User: A lone tryptophan sits in the tail of a cupin type-2 domain-containing protein from Halobacteria, at the edge of the site a 65-residue minibinder is meant to cover.

The target sequence is: MEEVPQAACETVEAVDGVHLTQMAVGEEMSVQQFHIDPGAAVPEHSHRHEQVGYVVKGTFTFHVNGEEYVIGPGDSYVVPSEEPHEARNDGEEPVRGIDVFSPPRPNPDWQD

The starting binder is: MRNRIDEKILERFLEELYENLEKKGSENPASIRRYYLAFYMLVGPDSEEEAKRIFMEFIRRKRSQ

This is the structural model for those sequences.
């Protein structure tokens, strides 16, 4: 077992209002914490990783293949490998939660 | 191993990162690093070094036009 306390991790403002923290990394999956400011958005992207997420606070709005999915606190979601998606905080409260990726994403080199 | 990322989606995503970098007017290495880390953390190329290589090549192409 290896603990990965948030205090040992660095938070990066990836794009304006989108704060990401790479955290635990295992052999099969990794977890990334997100905090999305009101009005901020993660631009449309895709990736080879399957993404399984969980919303702790706020309302996270996904746009996928012309459809809108509104994910509230306590709800989860799955984004299949290579599925293009955009995610937004259209509300007035921060959106907080986690994304689990498989295959795992290694921690970046925070020191340099 | 081939990633099935739509090439147009990747180009548009990198373009948006580049536009944000240019808006902030930064030639600061720390600002450039912010954006290739964004690329790494959202799209997940195989490593931070690969994210940096891809993003820096993208910047070079855009600035040579």
């Amino acid at each position: 077992m290896e603990e990965v306390p948030q205090a040992a991790c660095e938070t990066v403002e990836a794009v304006d209002g989108v704060h990401l923290t790479q955290m635990a990394v295992g052999e099969e999956m990794s977890v990334q914490q997100f905090h999305i400011d009101p009005g901020a958005a993660v631009p449309e992207h895709s990736h080879r990783h399957e993404q399984v997420g969980y919303v702790v606070k706020g309302t996270f709005t996904f746009h996928v293949n012309g459809e809108e999915y509104v994910i509230g606190p306590g709800d989860s979601y799955v984004v299949p490998s290579e599925e293009p998606h955009e995610a937004r905080n259209d509300g007035e409260e921060p959106v907080r939660g986690i994304d689990v990726f498989s295959p795992p994403r290694p921690n970046p080199d925070w020191q340099d | 191993m081939r990633n099935r990322i739509d090439e147009k989606i990747l180009e548009r995503f990198l373009e948006e990162l580049y536009e944000n970098l240019e808006k902030k007017g930064s030639e600061n290495p720390a600002s450039i690093r912010r954006y290739y880390l964004a690329f790494y953390m959202l799209v997940g190329p195989d490593s931070e070094e690969e994210a940096k290589r891809i993003f820096m090549e993208f910047i070079r192409r855009k600035r040579s036009q």

How do they meet?

Model: Every structure and outcome here is a computational prediction, with no assay behind it. Binder helix 1 lies along the target's Pro43 to His45 loop. Helix 2 reaches the target's strands and Arg105, and helix 3 meets the tail carrying that tryptophan, Trp110. Mutations are always in the binder, and each mutant is compared with the parent sequence, the best design so far.

User: How would Phe13Asp + Lys24Thr change the interaction?

Model: It would weaken it, by prediction, and the mutant has no reliable placement. In the parent, both residues sit on helix 1: Phe13 rests against target Pro43 and His45, and Lys24 forms a salt bridge with target Asp16. Aspartate lacks the broad nonpolar face and threonine lacks the charge, so either could be responsible.

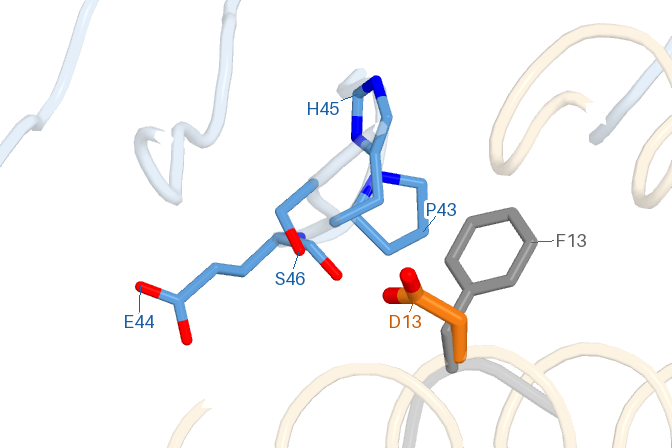
Phe13Asp near target Pro43 and His45, with the old side chain gray, the new one orange and target residues blue. Dashes in these pictures mark polar contacts in a single prediction; some don't hold up in repeat predictions, and the text doesn't count them.

User: Does Arg33Asn leave affinity intact?

Model: No, predicted affinity drops. Arg33, on helix 2, hydrogen bonds to the backbone of target Asp109, and with asparagine the binding geometry becomes uncertain. This acidic tail probably suits a long, positive side chain better than a short, neutral one.

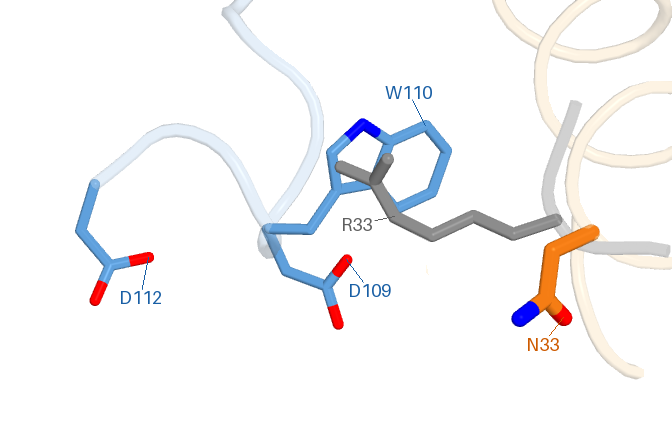
Arg33Asn near target Asp109, Trp110 and Asp112.

User: Does Ile5Asp + Arg12Asp do anything to binding?

Model: Not really, it's predicted to be neutral, so the parent stays. On helix 1, position 5 makes no lasting contact either way, while position 12 loses its salt bridge to target Glu44. That bridge seems dispensable, as ion pairs exposed to water often are.

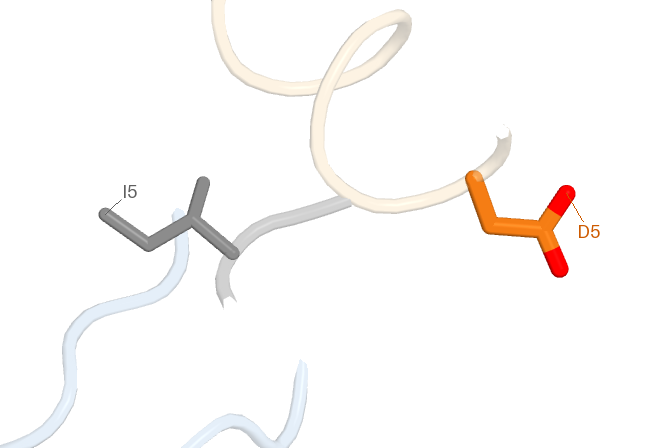
Ile5Asp, with no target residue close enough to draw.

User: Does Leu42Ile outperform the parent sequence?

Model: Yes, it's predicted to bind better and becomes the parent. This helix 2 residue keeps its backbone hydrogen bond to target Arg105 and its contact with target Val42, but trades target Leu20 for His45. Isoleucine is similarly hydrophobic but branches nearer the backbone, which may fit this hollow better. The gain comes even though binder Arg34 stops leaning on target Glu13.

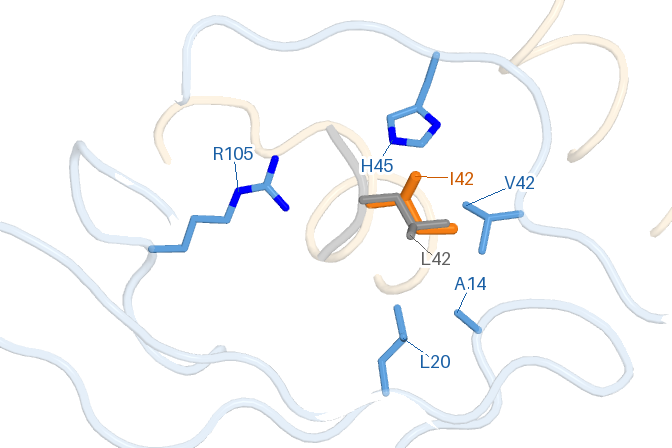
Leu42Ile among target Leu20, Val42, His45 and Arg105.

User: Is Asp6Glu + Arg34Lys + Tyr35Pro + Met41Phe a favourable change?

Model: No, it's predicted to be unfavourable. Glu6, like Asp6, sits near the like charge of target Glu82. On helix 2, Lys34 gives up arginine's bonds to target Glu13 and Asp16 for the backbone of target Asp109. Pro35 loses a faint touch on target Ala14 and may distort the helix. Phe41 keeps methionine's contacts and adds target Pro108 and Trp110, so extra packing doesn't rescue this combination.

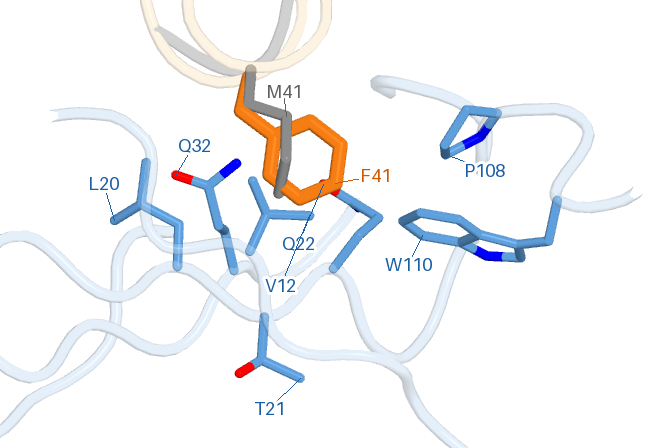
Met41Phe among target Val12, Leu20, Gln22, Pro108 and Trp110.

User: How would Asn28Gly + Val43Ala change the interaction?

Model: The prediction is that it would weaken it, leaving no dependable arrangement. Asn28 is in a binder loop with no persistent target contact. Val43, on helix 2, touches target His45 and bonds through its backbone to target Arg105. Alanine offers less packing surface, though glycine could also loosen the loop.

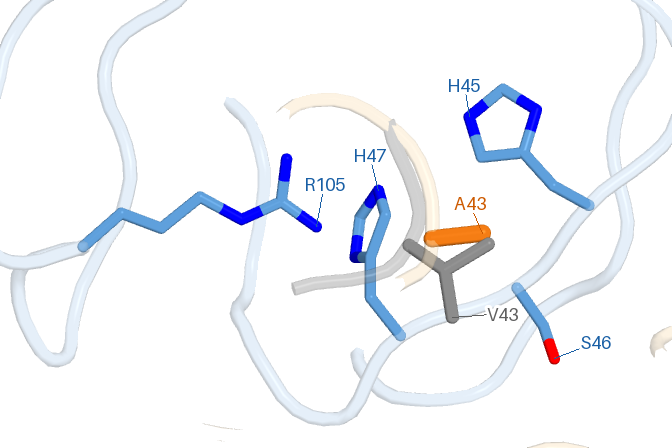
Val43Ala near target His45 and Arg105.

User: Does Ile9Val + Leu37Arg leave affinity intact?

Model: No, predicted affinity actually increases, and both mutations carry forward. The smaller Val9 still meets target His45 and Pro84, releasing target Glu44. On helix 2, position 37 exchanges packing on target Trp110 for a salt bridge with target Glu10. A positive charge plausibly suits so acidic a target, but the two effects can't be separated.

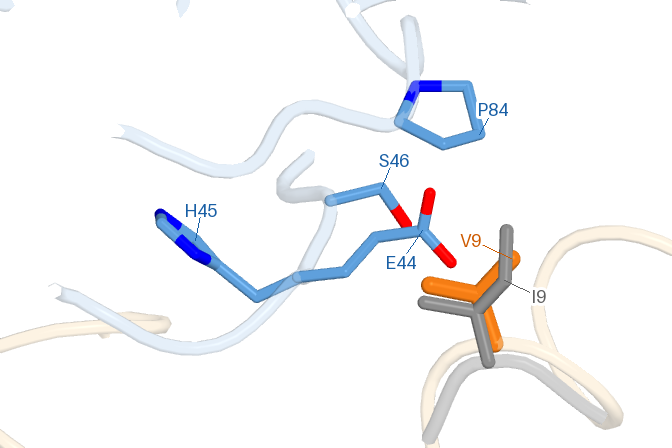
Ile9Val beside target Glu44, His45 and Pro84.

User: Does Arg34Ile + Glu48Phe do anything to binding?

Model: Yes, it sharply weakens predicted binding, and no trustworthy complex emerges. Isoleucine can make neither Arg34's salt bridge to target Asp16 nor its hydrogen bond to the backbone of target Glu13. Replacing Glu48 on helix 3 removes a negative charge near target Asp109, which looks harmless, so the arginine is the likelier loss.

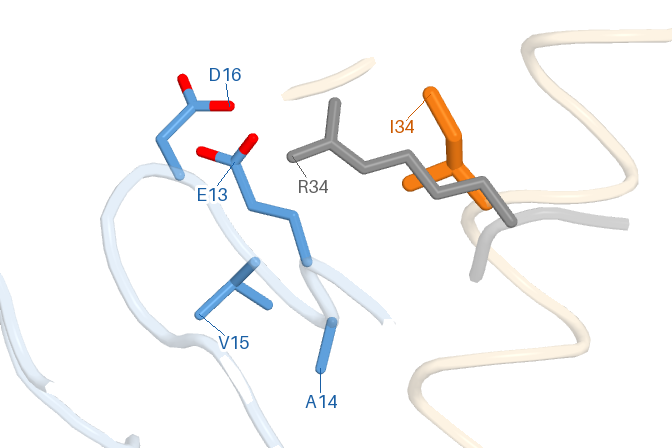
Arg34Ile near target Glu13 and Asp16.

User: Does Glu16Tyr + Val43Ala outperform the parent sequence?

Model: No, it's expected to underperform. Tyr16, on helix 1, keeps the contact with target Pro43 and adds target Val15. Ala43, however, only grazes target His45 and Arg105, where valine packs and holds a backbone hydrogen bond. Both mutants carrying Ala43 fall behind, which suggests alanine is too small here.

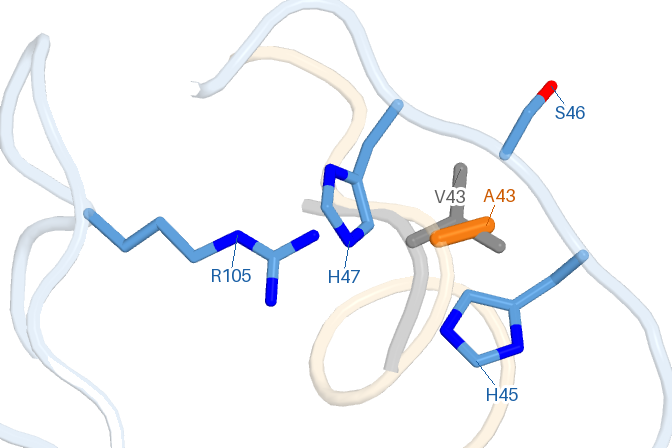
Val43Ala beside target His45, Ser46, His47 and Arg105.

User: Is Phe13Ile a favourable change?

Model: No, it's predicted to be strongly unfavourable. Isoleucine touches the same target residues, Pro43 and His45, so the contacts alone don't explain it. A flat aromatic ring may nestle against proline and histidine in a way a branched chain cannot.

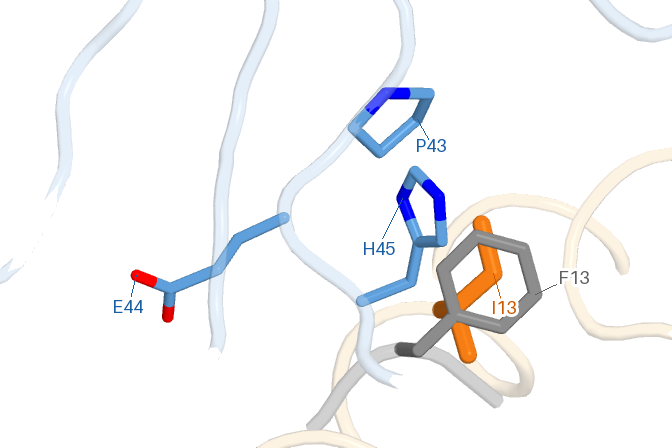
Phe13Ile against target Pro43 and His45.

User: How would Ile42Glu + Asp46Gln change the interaction?

Model: It would greatly weaken predicted binding, with no credible docking left. Ile42 nestles among target Ala14, Val42 and His45, where a charged glutamate would probably be costly to bury. Neutral glutamine also cannot keep the salt bridge from the binder's loop residue Asp46 to target Arg48. Both may contribute.

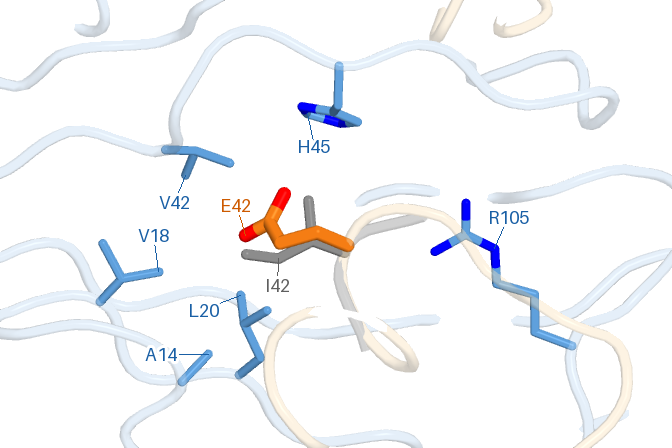
Ile42Glu among target Ala14, Val42, His45 and Arg105.

User: Does Asp6Glu + Glu16Tyr + Asn20Asp + Glu48Phe leave affinity intact?

Model: No, computed affinity actually rises, and this becomes the parent. Phe48 replaces a likely repulsion from target Asp109 with packing on target Trp110. Tyr16 stays on target Pro43. Glu6 now touches target Glu82, and Asp20, on helix 1, approaches target Asp16, both despite matching charges. Binder Arg33 also bonds to the target's Trp110 backbone, while binder Arg34 loses its bond to target Glu13. No one mutation can claim the gain, but Tyr16 and Phe48 look less to blame for the earlier losses.

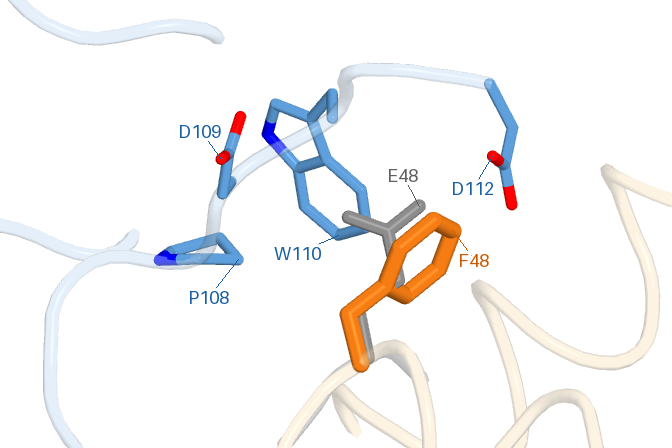
Glu48Phe near target Asp109 and Trp110.

User: Does Glu6Lys do anything to binding?

Model: Not really, the prediction is about level, and Glu6 stays. Lysine turns the like-charge pairing with target Glu82 into a salt bridge, while binder Arg33 loses its bond to target Trp110. These may cancel, or charge may matter little at this edge.

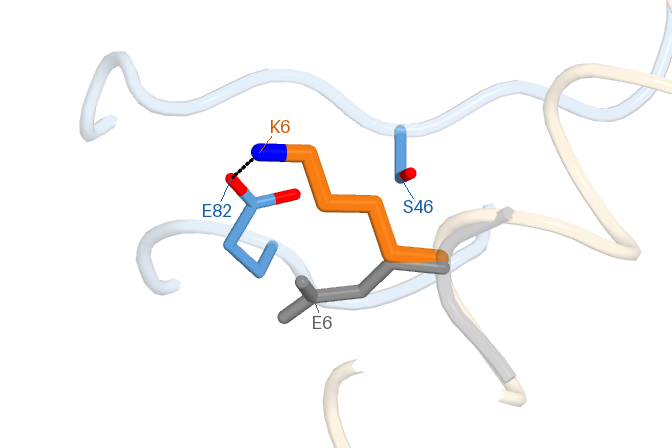
Glu6Lys near target Ser46 and Glu82.

User: Does Val9Pro + Arg34Trp outperform the parent sequence?

Model: No, it's predicted to underperform by a wide margin. Pro9 still meets target His45 and Pro84, but proline may disturb helix 1. Trp34 rests on target Val15 instead of pairing with target Asp16. Binder Glu6 also leaves target Glu82, and binder Tyr40 loses its hydrogen bond to the backbone of target Pro106.

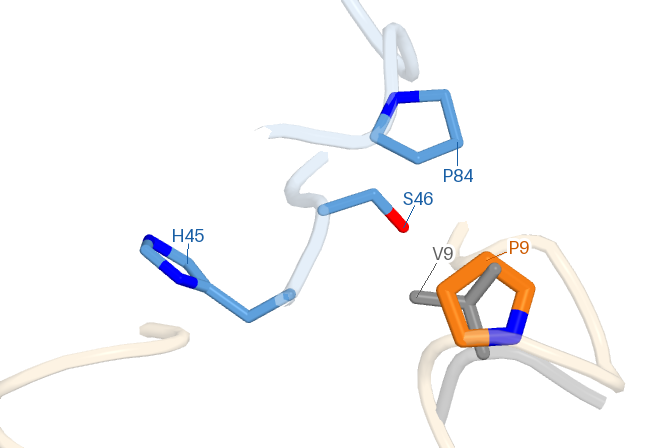
Val9Pro beside target His45 and Pro84.

User: Is Phe48Asn a favourable change?

Model: No, the prediction is unfavourable. Asparagine bonds to the backbone of target Asn107 and Asp109 and touches target Pro108, but abandons phenylalanine's packing on target Trp110. Contacts shift along helix 2 too, with binder Arg33 again losing its tail bond. Covering the tryptophan with a ring seems worth more than the new polar contacts.

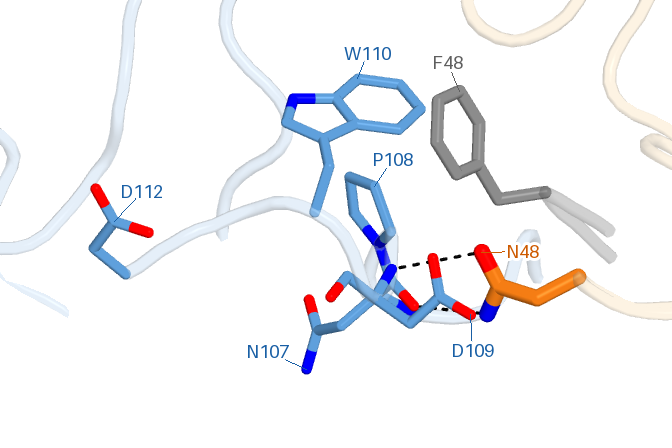
Phe48Asn beside target Asn107, Pro108, Asp109 and Trp110.

User: How would Val43His change the interaction?

Model: It's expected to weaken it. Histidine bonds to the backbone of target Ser46, but the position's own backbone bond to target Arg105 disappears. Alanine loses that bond too, so valine's intermediate size may be what holds the backbone in place.

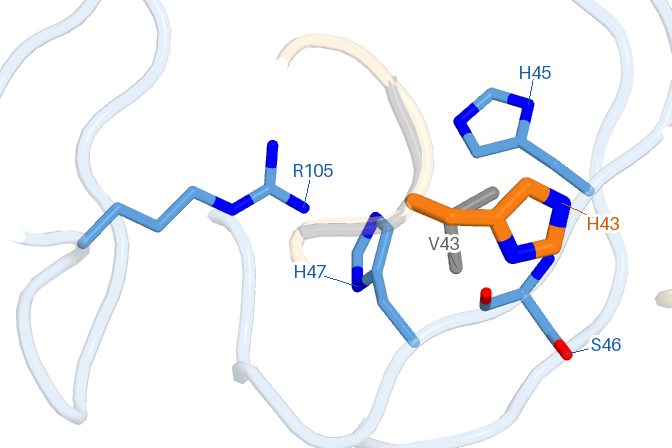
Val43His near target Ser46 and Arg105.

User: Does Arg34Phe + Tyr36Val leave affinity intact?

Model: No, modelled affinity drops. Helix 2 loses Arg34's salt bridge to target Asp16 and Tyr36's hydrogen bond to target Asp112, and neither nonpolar replacement finds a steady partner. Every mutant that replaces Arg34 fares worse, although always with another mutation present.

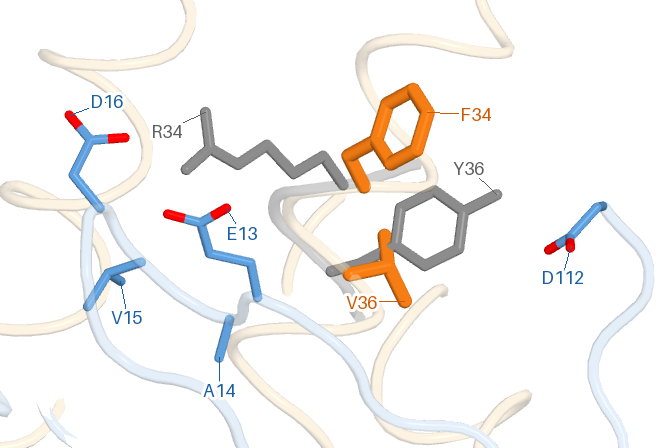
Arg34Phe + Tyr36Val near target Asp16 and Asp112.

User: Does Ile5Arg + Tyr40Gln do anything to binding?

Model: Yes, it strengthens predicted binding, and both are kept. Arg5 makes no stable contact. Gln40, on helix 2, keeps target Trp110 but gives up tyrosine's contacts with target Pro106 and Pro108. Meanwhile binder Arg37 regains target Glu10, Met41 reaches target Thr21, and Val9 meets target Ser46. The slimmer glutamine may let the binder settle, or the added positive charge may help.

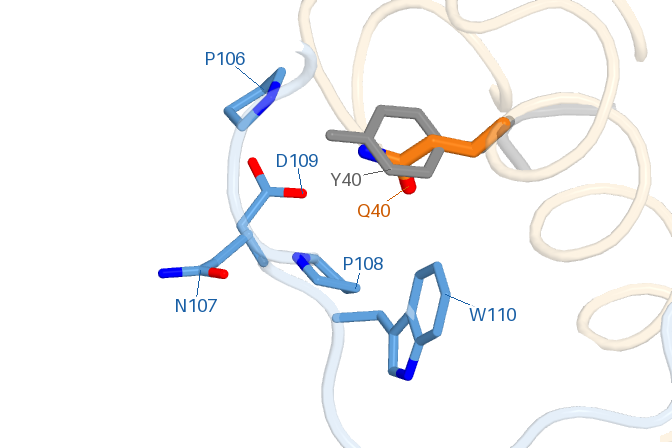
Tyr40Gln near target Pro106, Pro108 and Trp110.

User: Does Phe39Leu + Ser47Thr outperform the parent sequence?

Model: Yes, it's predicted to outperform, and it becomes the parent. Position 39, on helix 2, has no regular target contact before or after, and loop position 47 only brushes target Asp109 either way. Binder Tyr16 gains target Val15, while binder Arg37 loses target Glu10. These contacts don't readily explain the gain.

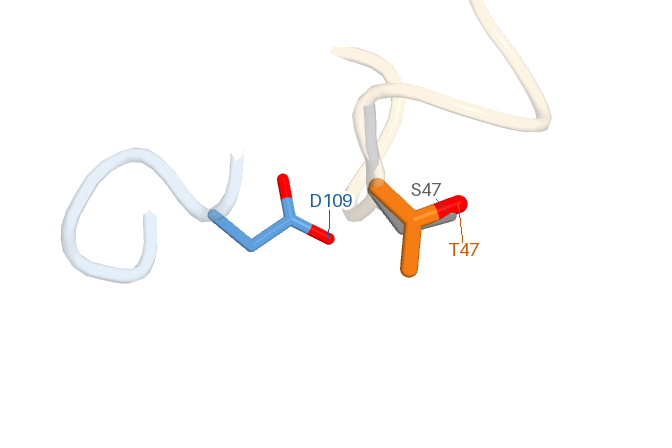
Ser47Thr near target Asp109.

User: Which design is best overall?

Model: That parent, which is predicted to bind far better than the start, with a confidently modelled interface. It carries Ile5Arg + Asp6Glu + Ile9Val + Glu16Tyr + Asn20Asp + Leu37Arg + Phe39Leu + Tyr40Gln + Leu42Ile + Ser47Thr + Glu48Phe.

Its sequence is: MRNRREEKVLERFLEYLYEDLEKKGSENPASIRRYYRALQMIVGPDTFEEAKRIFMEFIRRKRSQ

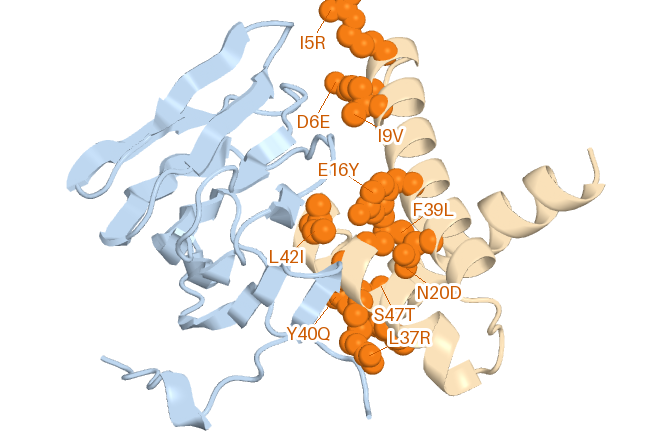
The final complex, with the target pale blue, the binder pale orange and side chains that differ from the start as orange spheres.

User: What does this target want from a binder?

Model: The predictions favour a hydrophobic centre on helix 2: Met41 against target Leu20 and Trp110, isoleucine at 42 among target Ala14, Val42 and His45, and valine at 43, all three bonding through their backbones to target Arg105. They favour aromatic rings on either side, Phe13 on target Pro43 and His45 and Phe48 on target Trp110. They also favour arginine at 33 for the target's tail and, less directly shown, at 34 for target Asp16. Val9, Tyr16, Arg37 and Gln40 line the interface, but their gains come only in combinations.

Charge at binder positions 6 and 12 appears to matter little. The predictions argue against losing the ring at 13 or 48, resizing 43 or replacing either key arginine and, more tentatively, against burying a charge at 42 or putting proline in the helices.